# Designing a minibinder against MT1877

The binder covered a mixed surface on MT1877, an uncharacterized protein from *Mycobacterium tuberculosis*. It comprised a patch of β-strands, a loop offering hydrophobic side chains and exposed backbone, and a C-terminal helical region where phenylalanines and leucine lay among charged residues.

Target sequence: MGEVRVVGIRVEQPQNQPVLLLREANGDRYLPIWIGQSEAAAIALEQQGVEPPRPLTHDLIRDLIAALGHSLKEVRIVDLQEGTFYADLIFDRNIKVSARPSDSVAIALRVGVPIYVEEAVLAQAGLLIPDESDEEATTAVREDEVEKFKEFLDSVSPDDFKAT

Starting binder, 76 residues: SPKKLSLEELKEKFGEIGFMIFHFLADTPEGQEARDRFYDDLVELSENQDSLSDDEYWRRLYRAYRRFFRELRRAQ

Folding the sequences together gives this model.
């Protein structure tokens, strides 16, 4: 399981459905997830530091967690089945709540907790992006990177990125 | 080991994957030029693939992919 960071939201797709883009904190893979418009707006507002005059749904959830005397520790994107991603909200006292990744990320950003992704999910749907090292800017390529790239392309299916 | 991919297979594999990342990272004229160069590299690779060993094919494909993302990052 590896930590990821929110890169952003992209909405100019042929399907007109927003895409949440996550990146490994200590790796070279990106995870795109098709999400709903309201969840995308919630993520974008938090990333922009916009503070609405009244709490929106995900602000209310943050406030409710605190008012009930619990703490969110982290969120985890745990599974991908037939184009659907599954996430868990992980609280104190081993409390776990299943959620959509879109809602989990919107809540995680507001509370300020890490987001993790299971290795199996990244292996299935992660996009390999080459490292930015200056040494790798030359024409020379390392054979281990070529082998990782082959495995990446062999495992990729267009269906892994469909909206659900 | 994976066989060489046809141009149509490459376009299919990179279409949905690249579309999302390309649009996010390459939403500038310079980024669009980098994308166009990458697709030109795919065409050239496909035209020459019969003269390449499998190892040379995959090295060239990965080099084109790496160059593409290097150019995208620099266009940011």
């Amino acid at each position: 399981m590896g930590e990821v960071r929110v890169v952003g939201i992209r909405v100019e797709q042929p399907q007109n459905q927003p895409v949440l883009l996550l990146r490994e904190a200590n790796g070279d893979r990106y995870l795109p997830i098709w999400i709903g418009q309201s969840e995308a707006a919630a993520i974008a507002l938090e990333q922009q530091g916009v503070e609405p005059p009244r709490p929106l749904t995900h602000d209310l959830i943050r406030d409710l967690i605190a008012a009930l005397g619990h703490s969110l520790k982290e969120v985890r994107i745990v599974d991908l089945q037939e184009g659907t991603f599954y996430a868990d909200l992980i609280f104190d006292r081993n409390i776990k709540v299943s959620a959509r990744p879109s809602d989990s990320v919107a809540i995680a950003l507001r509370v300020g907790v890490p987001i993790y992704v299971e290795e199996a999910v990244l292996a299935q749907a992660g996009l390999l992006i080459p490292d930015e090292s200056d040494e790798e800017a030359t024409t020379a390529v390392r054979e281990d990177e070529v082998e990782k790239f082959k495995e990446f392309l062999d495992s990729v299916s267009p269906d892994d990125f469909k909206a659900t | 080991s994976p066989k060489k991919l046809s141009l149509e297979e490459l376009k299919e594999k990179f279409g949905e994957i690249g579309f999302m990342i390309f649009h996010f990272l390459a939403d500038t004229p310079e980024g669009q030029e980098a994308r166009d160069r990458f697709y030109d590299d795919l065409v050239e690779l496909s035209e020459n693939q019969d003269s390449l060993s499998d190892d040379e094919y995959w090295r060239r494909l990965y080099r084109a992919y790496r160059r593409f993302f290097r150019e995208l990052r620099r266009a940011q």

Binder helix 1 reached from the target's strands (R10, V19, L21, P32, W34) across its loop (L127 to P130) to its helical residues F149, F152 and L153. Binder helix 3 lay along the loop and the helical region.

All structures and binding outcomes here were computed predictions, with nothing measured. Each step mutated the incumbent, meaning the best design up to that point.

## Step 1: W58D

W58, in binder helix 3, rested against target F149, K150 and L153. With W58D, predicted affinity worsened, and the starting design stayed. The aspartate formed a salt bridge with K150 but lost F149 and L153, suggesting that a charge pair could not replace the ring's hydrophobic cover.

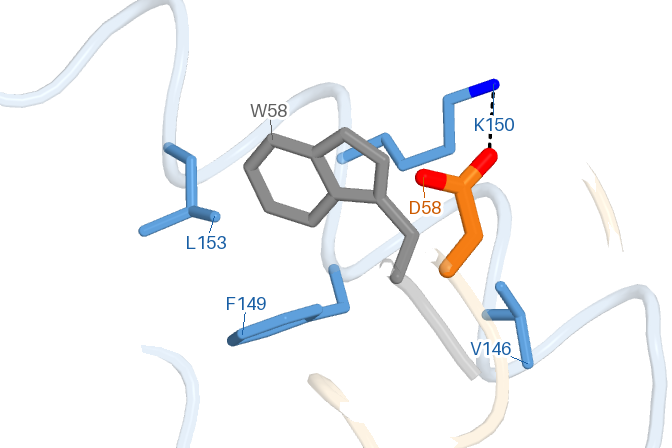
W58D beside target F149, K150 and L153, with the old side chain gray, the new one orange and target residues blue. Only one of the repeated predictions is pictured each time, with dashes for its possible hydrogen bonds; the discussion ignores those that don't recur across predictions.

## Step 2: M20R

M20, in helix 1, touched target V19, P32, W34 and F161. As modelled, M20R was a gain for binding, and it was kept. The arginine lay along target Q124, A125 and L127 and hydrogen-bonded to the backbone of Q124 and G126. A long hydrogen-bond donor probably suited the carbonyls exposed where that target helix ended.

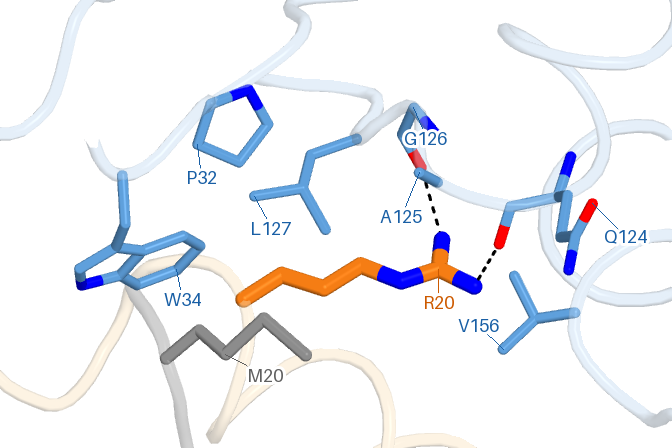
M20R, with the old binder laid onto the new pose, near target P32, W34, Q124 and G126.

## Step 3: R70Y

R70, in helix 3, leaned on target E135 in the incumbent. The R70Y variant looked like neither a better nor a worse binder in the prediction and was set aside. Tyrosine hydrogen-bonded to target D134 and touched A137, apparently an even trade.

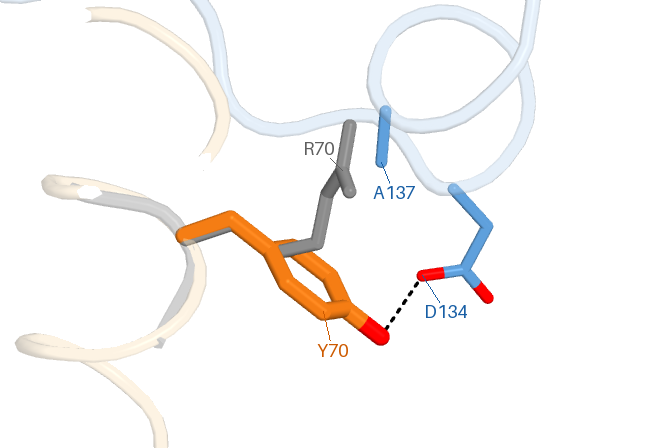
R70Y near target D134 and A137, with the old binder superimposed on the new pose.

## Step 4: H23L

H23, in helix 1, only grazed target E12. H23L yielded a binder predicted to equal the incumbent and was not kept. Leucine reached target E12, V19, P32 and W34, but binder F14 lost target F149 and binder I21 lost target L127, which may have cancelled the benefit.

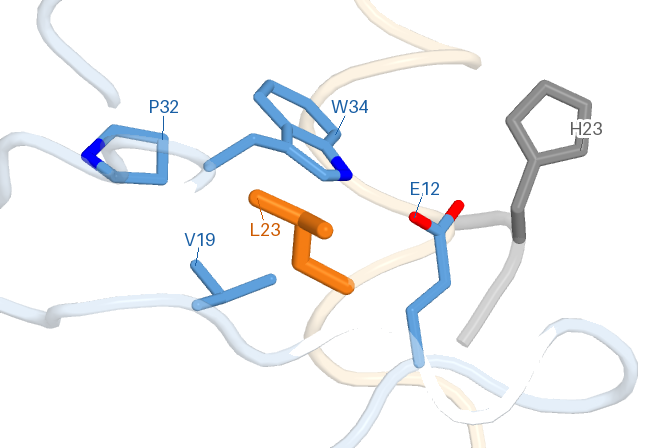
H23L among target E12, V19, P32 and W34, with the old binder superimposed on the new pose.

## Step 5: F69M

F69, in helix 3, covered target I129 and P130. The model said F69M left the interface intact, and the incumbent stayed. Methionine covered the same residues, so a flexible hydrophobic chain seemed to serve as well as a ring.

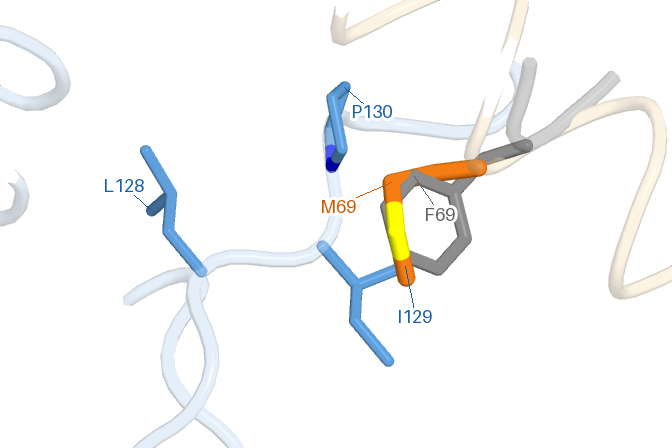
F69M beside target L128, I129 and P130.

## Step 6: I17L

I17, in helix 1, sat against target F152 and V156. Applied to the incumbent, I17L was predicted to be binding-neutral and was dropped. Leucine held F152 but lost V156, while binder F19 gained target W34, perhaps in compensation.

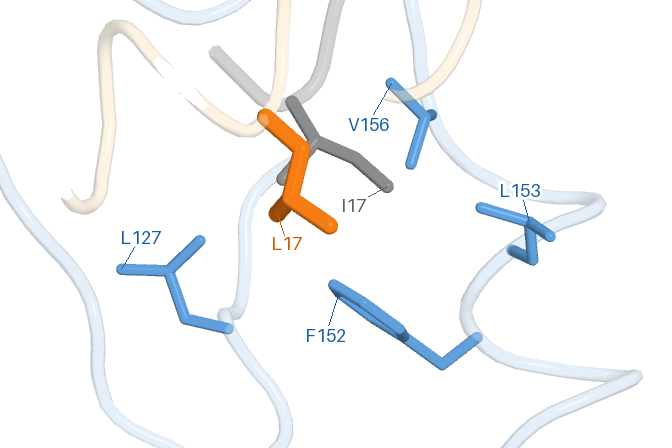
I17L near target L127, F152, L153 and V156.

## Step 7: P2R, H23L, F24I and A26G

Binder loop residues P2 and A26 had no lasting target contacts. In helix 1, H23 brushed target E12 and F24 rested on target R10. With all four mutations, predicted affinity improved slightly, and the set was carried forward.

Binder R2 formed salt bridges with target E147 and D154, L23 met target E12 and W34, and I24 settled against target L21 and I129. G26 stayed clear, and binder R20 lost its backbone hydrogen bonds. Charge pairing or hydrophobic fit could have helped, but no single mutation could be credited.

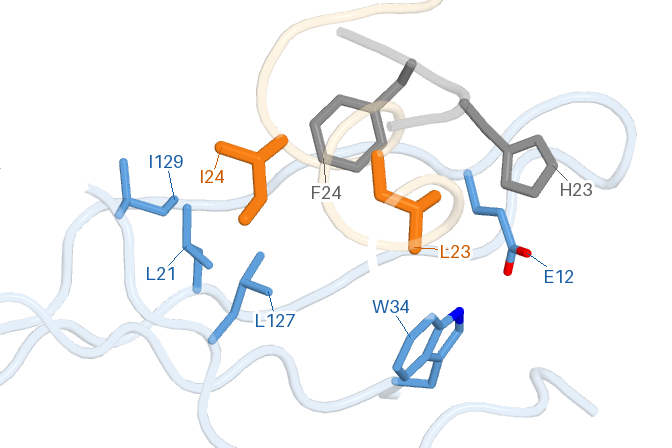
F24I and H23L near target E12, L21, W34 and I129, with the old binder superimposed on the new pose.

## Step 8: L25F

L25, in helix 1, had no consistent partner on the target. Judging by the prediction, L25F was a gain for binding, and it joined the incumbent. Phenylalanine reached target I129, and binder I21 picked up target L127. The larger side chain probably filled space beside the hydrophobic loop.

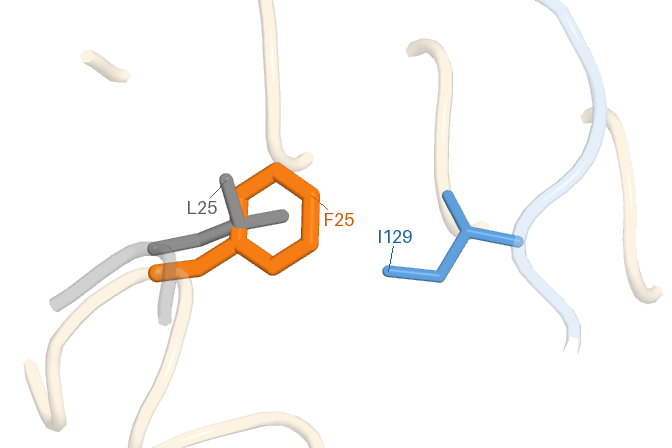
L25F beside target I129.

## Step 9: F22R

F22, also in helix 1, made no persistent contact with the target. The F22R variant looked like a better binder in the model and became the incumbent. Arginine made no persistent contact either, so the contacts did not explain the gain.

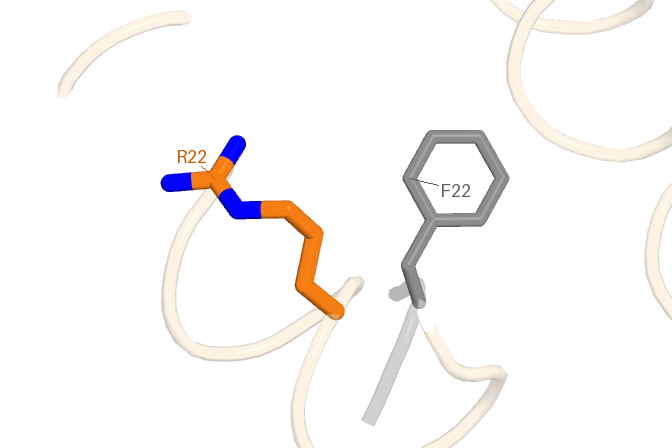
F22R, with no target residue close enough to be drawn.

## Step 10: I21L

Binder I21, in helix 1, touched target L127. I21L yielded a predicted looser binder and was rejected. Leucine only skimmed target L127 and I129, while binder I17 lost L127 and binder I24 and F25 lost I129. Isoleucine's branching may have supported this whole hydrophobic cluster.

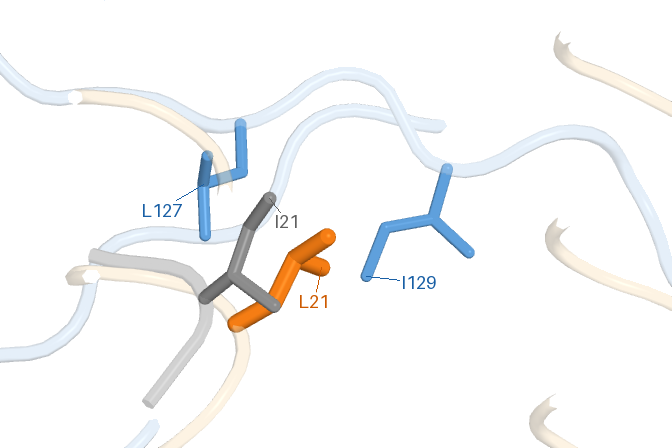
I21L beside target L127 and I129.

## Step 11: I17R, R20M, L23D and I24F

These four positions lay in helix 1. I17 touched target L127, F152 and V156, and R20 engaged target A125 and the G126 backbone. L23 met target E12, P32 and W34, and I24 met target L21, P32, L127 and I129. The model said the mutations greatly weakened the interface, and they were discarded.

R17 bonded to the target backbone at A123, Q124 and G126, while M20 touched P32 and L127. D23 retained only W34. F24 kept L21 and I129 and made a backbone hydrogen bond to target R10. Binder I21 and F25 lost the target loop, so disrupted hydrophobic packing was a plausible cause, though no mutation was isolated.

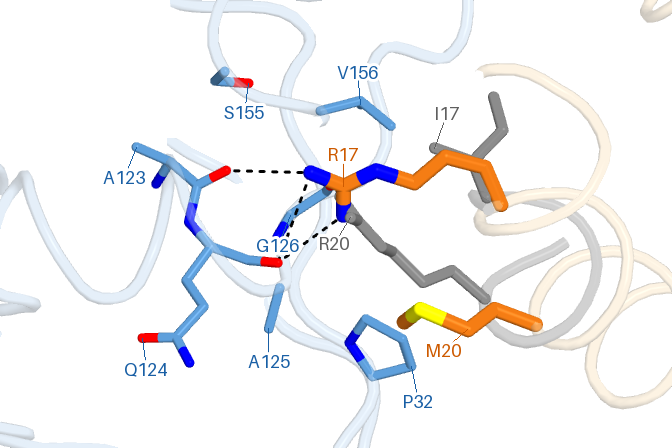
I17R and R20M near target P32, A123, Q124, G126 and V156.

## Step 12: Y65V

Y65, in helix 3, nestled against target L128, P130 and F149 and hydrogen-bonded to the L128 backbone. Applied to the incumbent, Y65V was predicted to disfavor binding strongly and was rejected. Valine kept P130 and F149 but lost L128 entirely, probably for want of tyrosine's reach and hydroxyl.

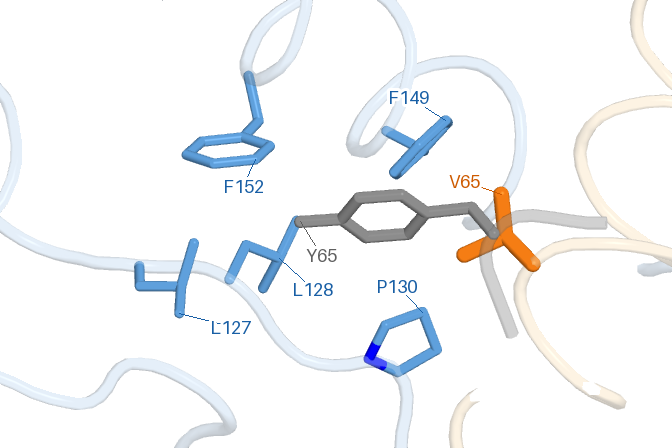
Y65V among target L128, P130 and F149.

## Step 13: Q49A and F69M

Q49, in helix 2, had no regular target contact, while F69 now touched target L127, I129 and P130. With Q49A and F69M, predicted affinity improved, and both were kept. A49 remained off the interface, and M69 touched only I129 and P130. The contacts offered no explanation, and although F69M alone had been neutral in an earlier background, that did not establish Q49A as the cause.

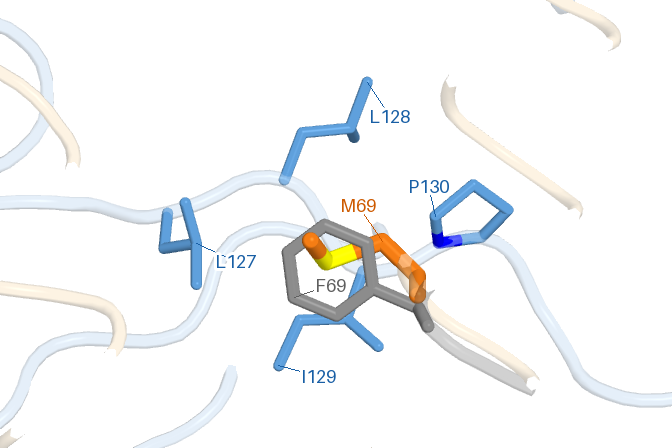
F69M beside target L127, L128, I129 and P130.

## Step 14: R59H

R59, in helix 3, formed a salt bridge with target E143. As computed, R59H was a non-event for binding, and arginine stayed. Histidine hydrogen-bonded to E143 and touched target V141 and V146, plausibly offsetting the lost charge pair.

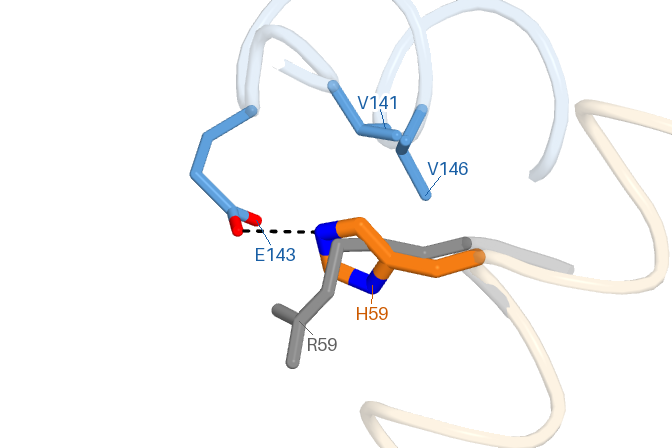
R59H near target V141, E143 and V146.

## Step 15: R2P and L23D

Binder R2 paired with target E147 and D154, and L23 lay on target E12, P32 and W34. The double variant looked no better or worse than the incumbent in the prediction and was not adopted. Proline gave up the salt bridges, while D23 kept P32 and W34 and hydrogen-bonded to the latter. Either the effects cancelled or neither mattered much.

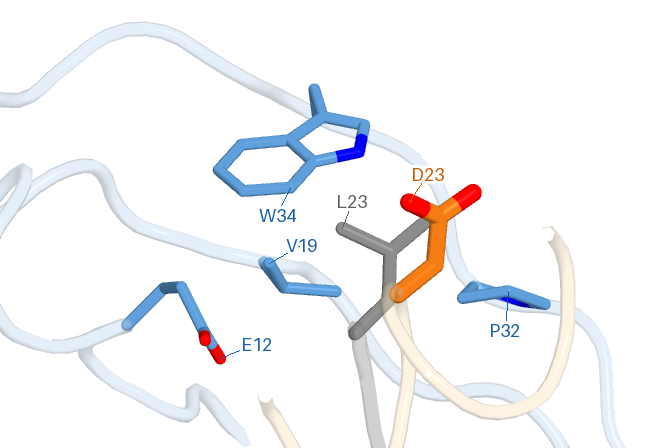
L23D among target E12, V19, P32 and W34.

## Step 16: L23K

Binder L23 still faced E12, P32 and W34 on the target's strands. L23K yielded a binder of equivalent predicted affinity, so leucine stayed. Lysine retained P32 and W34, probably through the hydrocarbon part of its side chain.

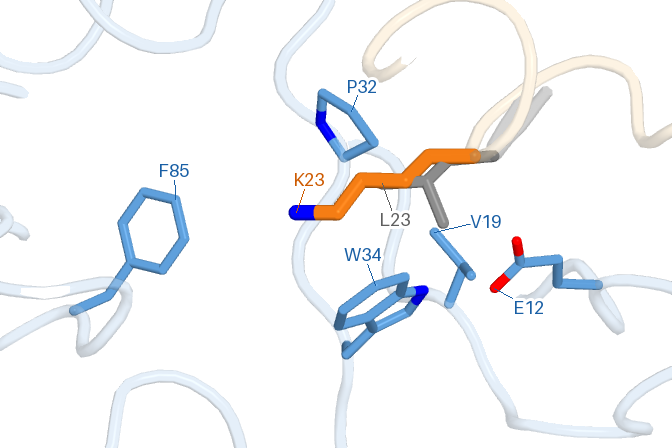
L23K near target E12, V19, P32 and W34.

## Step 17: E12M, K13W, Y65W and R66L

In helix 1, binder E12 grazed target P158, and K13 bonded to the backbone of target L153 and V156. In helix 3, Y65 and R66 touched target P130 and bonded to the backbone of L128 and A140, respectively. The model said the four mutations severely weakened the interface, and none was kept.

M12 touched P158, both tryptophans contacted target F149 and F152, and L66 held only P130. W65 preserved the L128 bond, but the bonds from positions 13 and 66 vanished. That loss, or crowding by the large rings, may have been responsible.

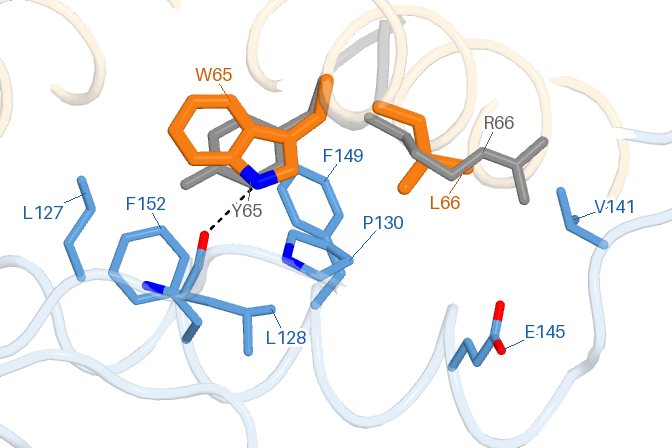
Y65W and R66L near target L128, P130, F149 and F152.

## Step 18: E9I and Y62M

E9, in helix 1, had no stable target partner, whereas Y62, in helix 3, spanned target P130, V141, E145, V146 and F149. Applied to the incumbent, the pair strongly disfavored predicted binding and was dropped. Binder I9 stayed out of contact, M62 lost P130, and the binder shifted on the target. Losing the ring was a plausible cause, but it was not tested alone.

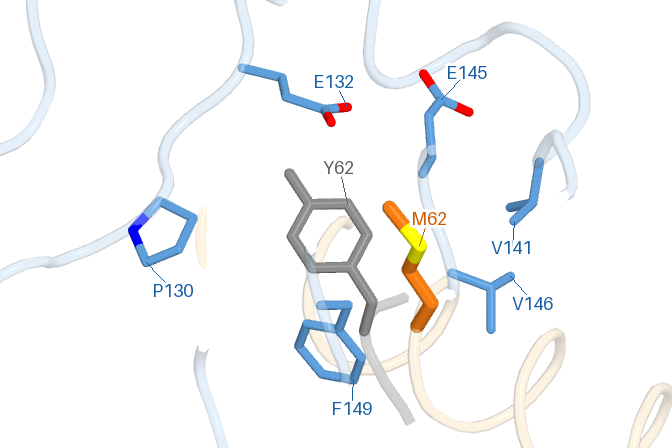
Y62M among target P130, V141, E145, V146 and F149.

## Step 19: I17F and Q76E

I17, in helix 1, fitted against target L127, F152 and V156, and the binder's terminal Q76 brushed target R10. With I17F and Q76E, predicted affinity worsened sharply, and the incumbent stayed. F17 added target L153, but binder K13 and E16 lost V156, and E76 found no partner. The ring may have displaced its neighbors, although an effect of the new charge could not be excluded.

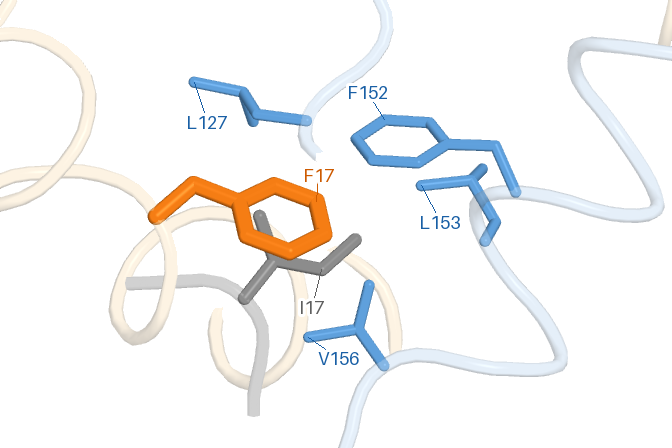
I17F among target L127, F152, L153 and V156.

## The final design

The best design came from step 13 and carried P2R, M20R, F22R, H23L, F24I, L25F, A26G, Q49A and F69M. It was predicted to bind far better than the start, with a confidently modelled interface. In that final structure, binder R22 formed a salt bridge with target E12, a contact not seen when the mutation was introduced.

Final sequence: SRKKLSLEELKEKFGEIGFRIRLIFGDTPEGQEARDRFYDDLVELSENADSLSDDEYWRRLYRAYRRFMRELRRAQ

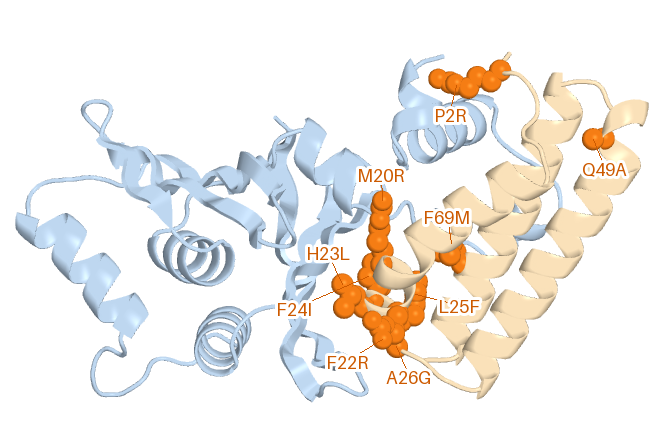
The final complex, with the target pale blue, the binder pale orange and side chains that differ from the start as orange spheres.

## What this target wanted from a binder

The predictions favored hydrophobic cover over the target's L127 to P130 loop and its F149, F152 and L153 face. On binder helix 3, that meant aromatic side chains: W58, Y65 and probably Y62. On helix 1, it meant isoleucine at 21 and phenylalanine at 25, alongside aliphatic residues at 17 and 24.

They also favored arginine at binder positions 20 and 22. R20 hydrogen-bonded to exposed target backbone, as did binder K13, Y65, R66 and R73. Binder positions 23, 59, 69 and 70 tolerated the single substitutions tried.

The predictions argued against replacing W58 with a small acid, shortening Y65, or even moving the branch of I21. Less certainly, since the evidence came from combined mutations, they disfavored a charged or aromatic residue at binder position 17, loss of the ring at 62, and hydrophobic replacements for the hydrogen-bond donors at 13 and 66.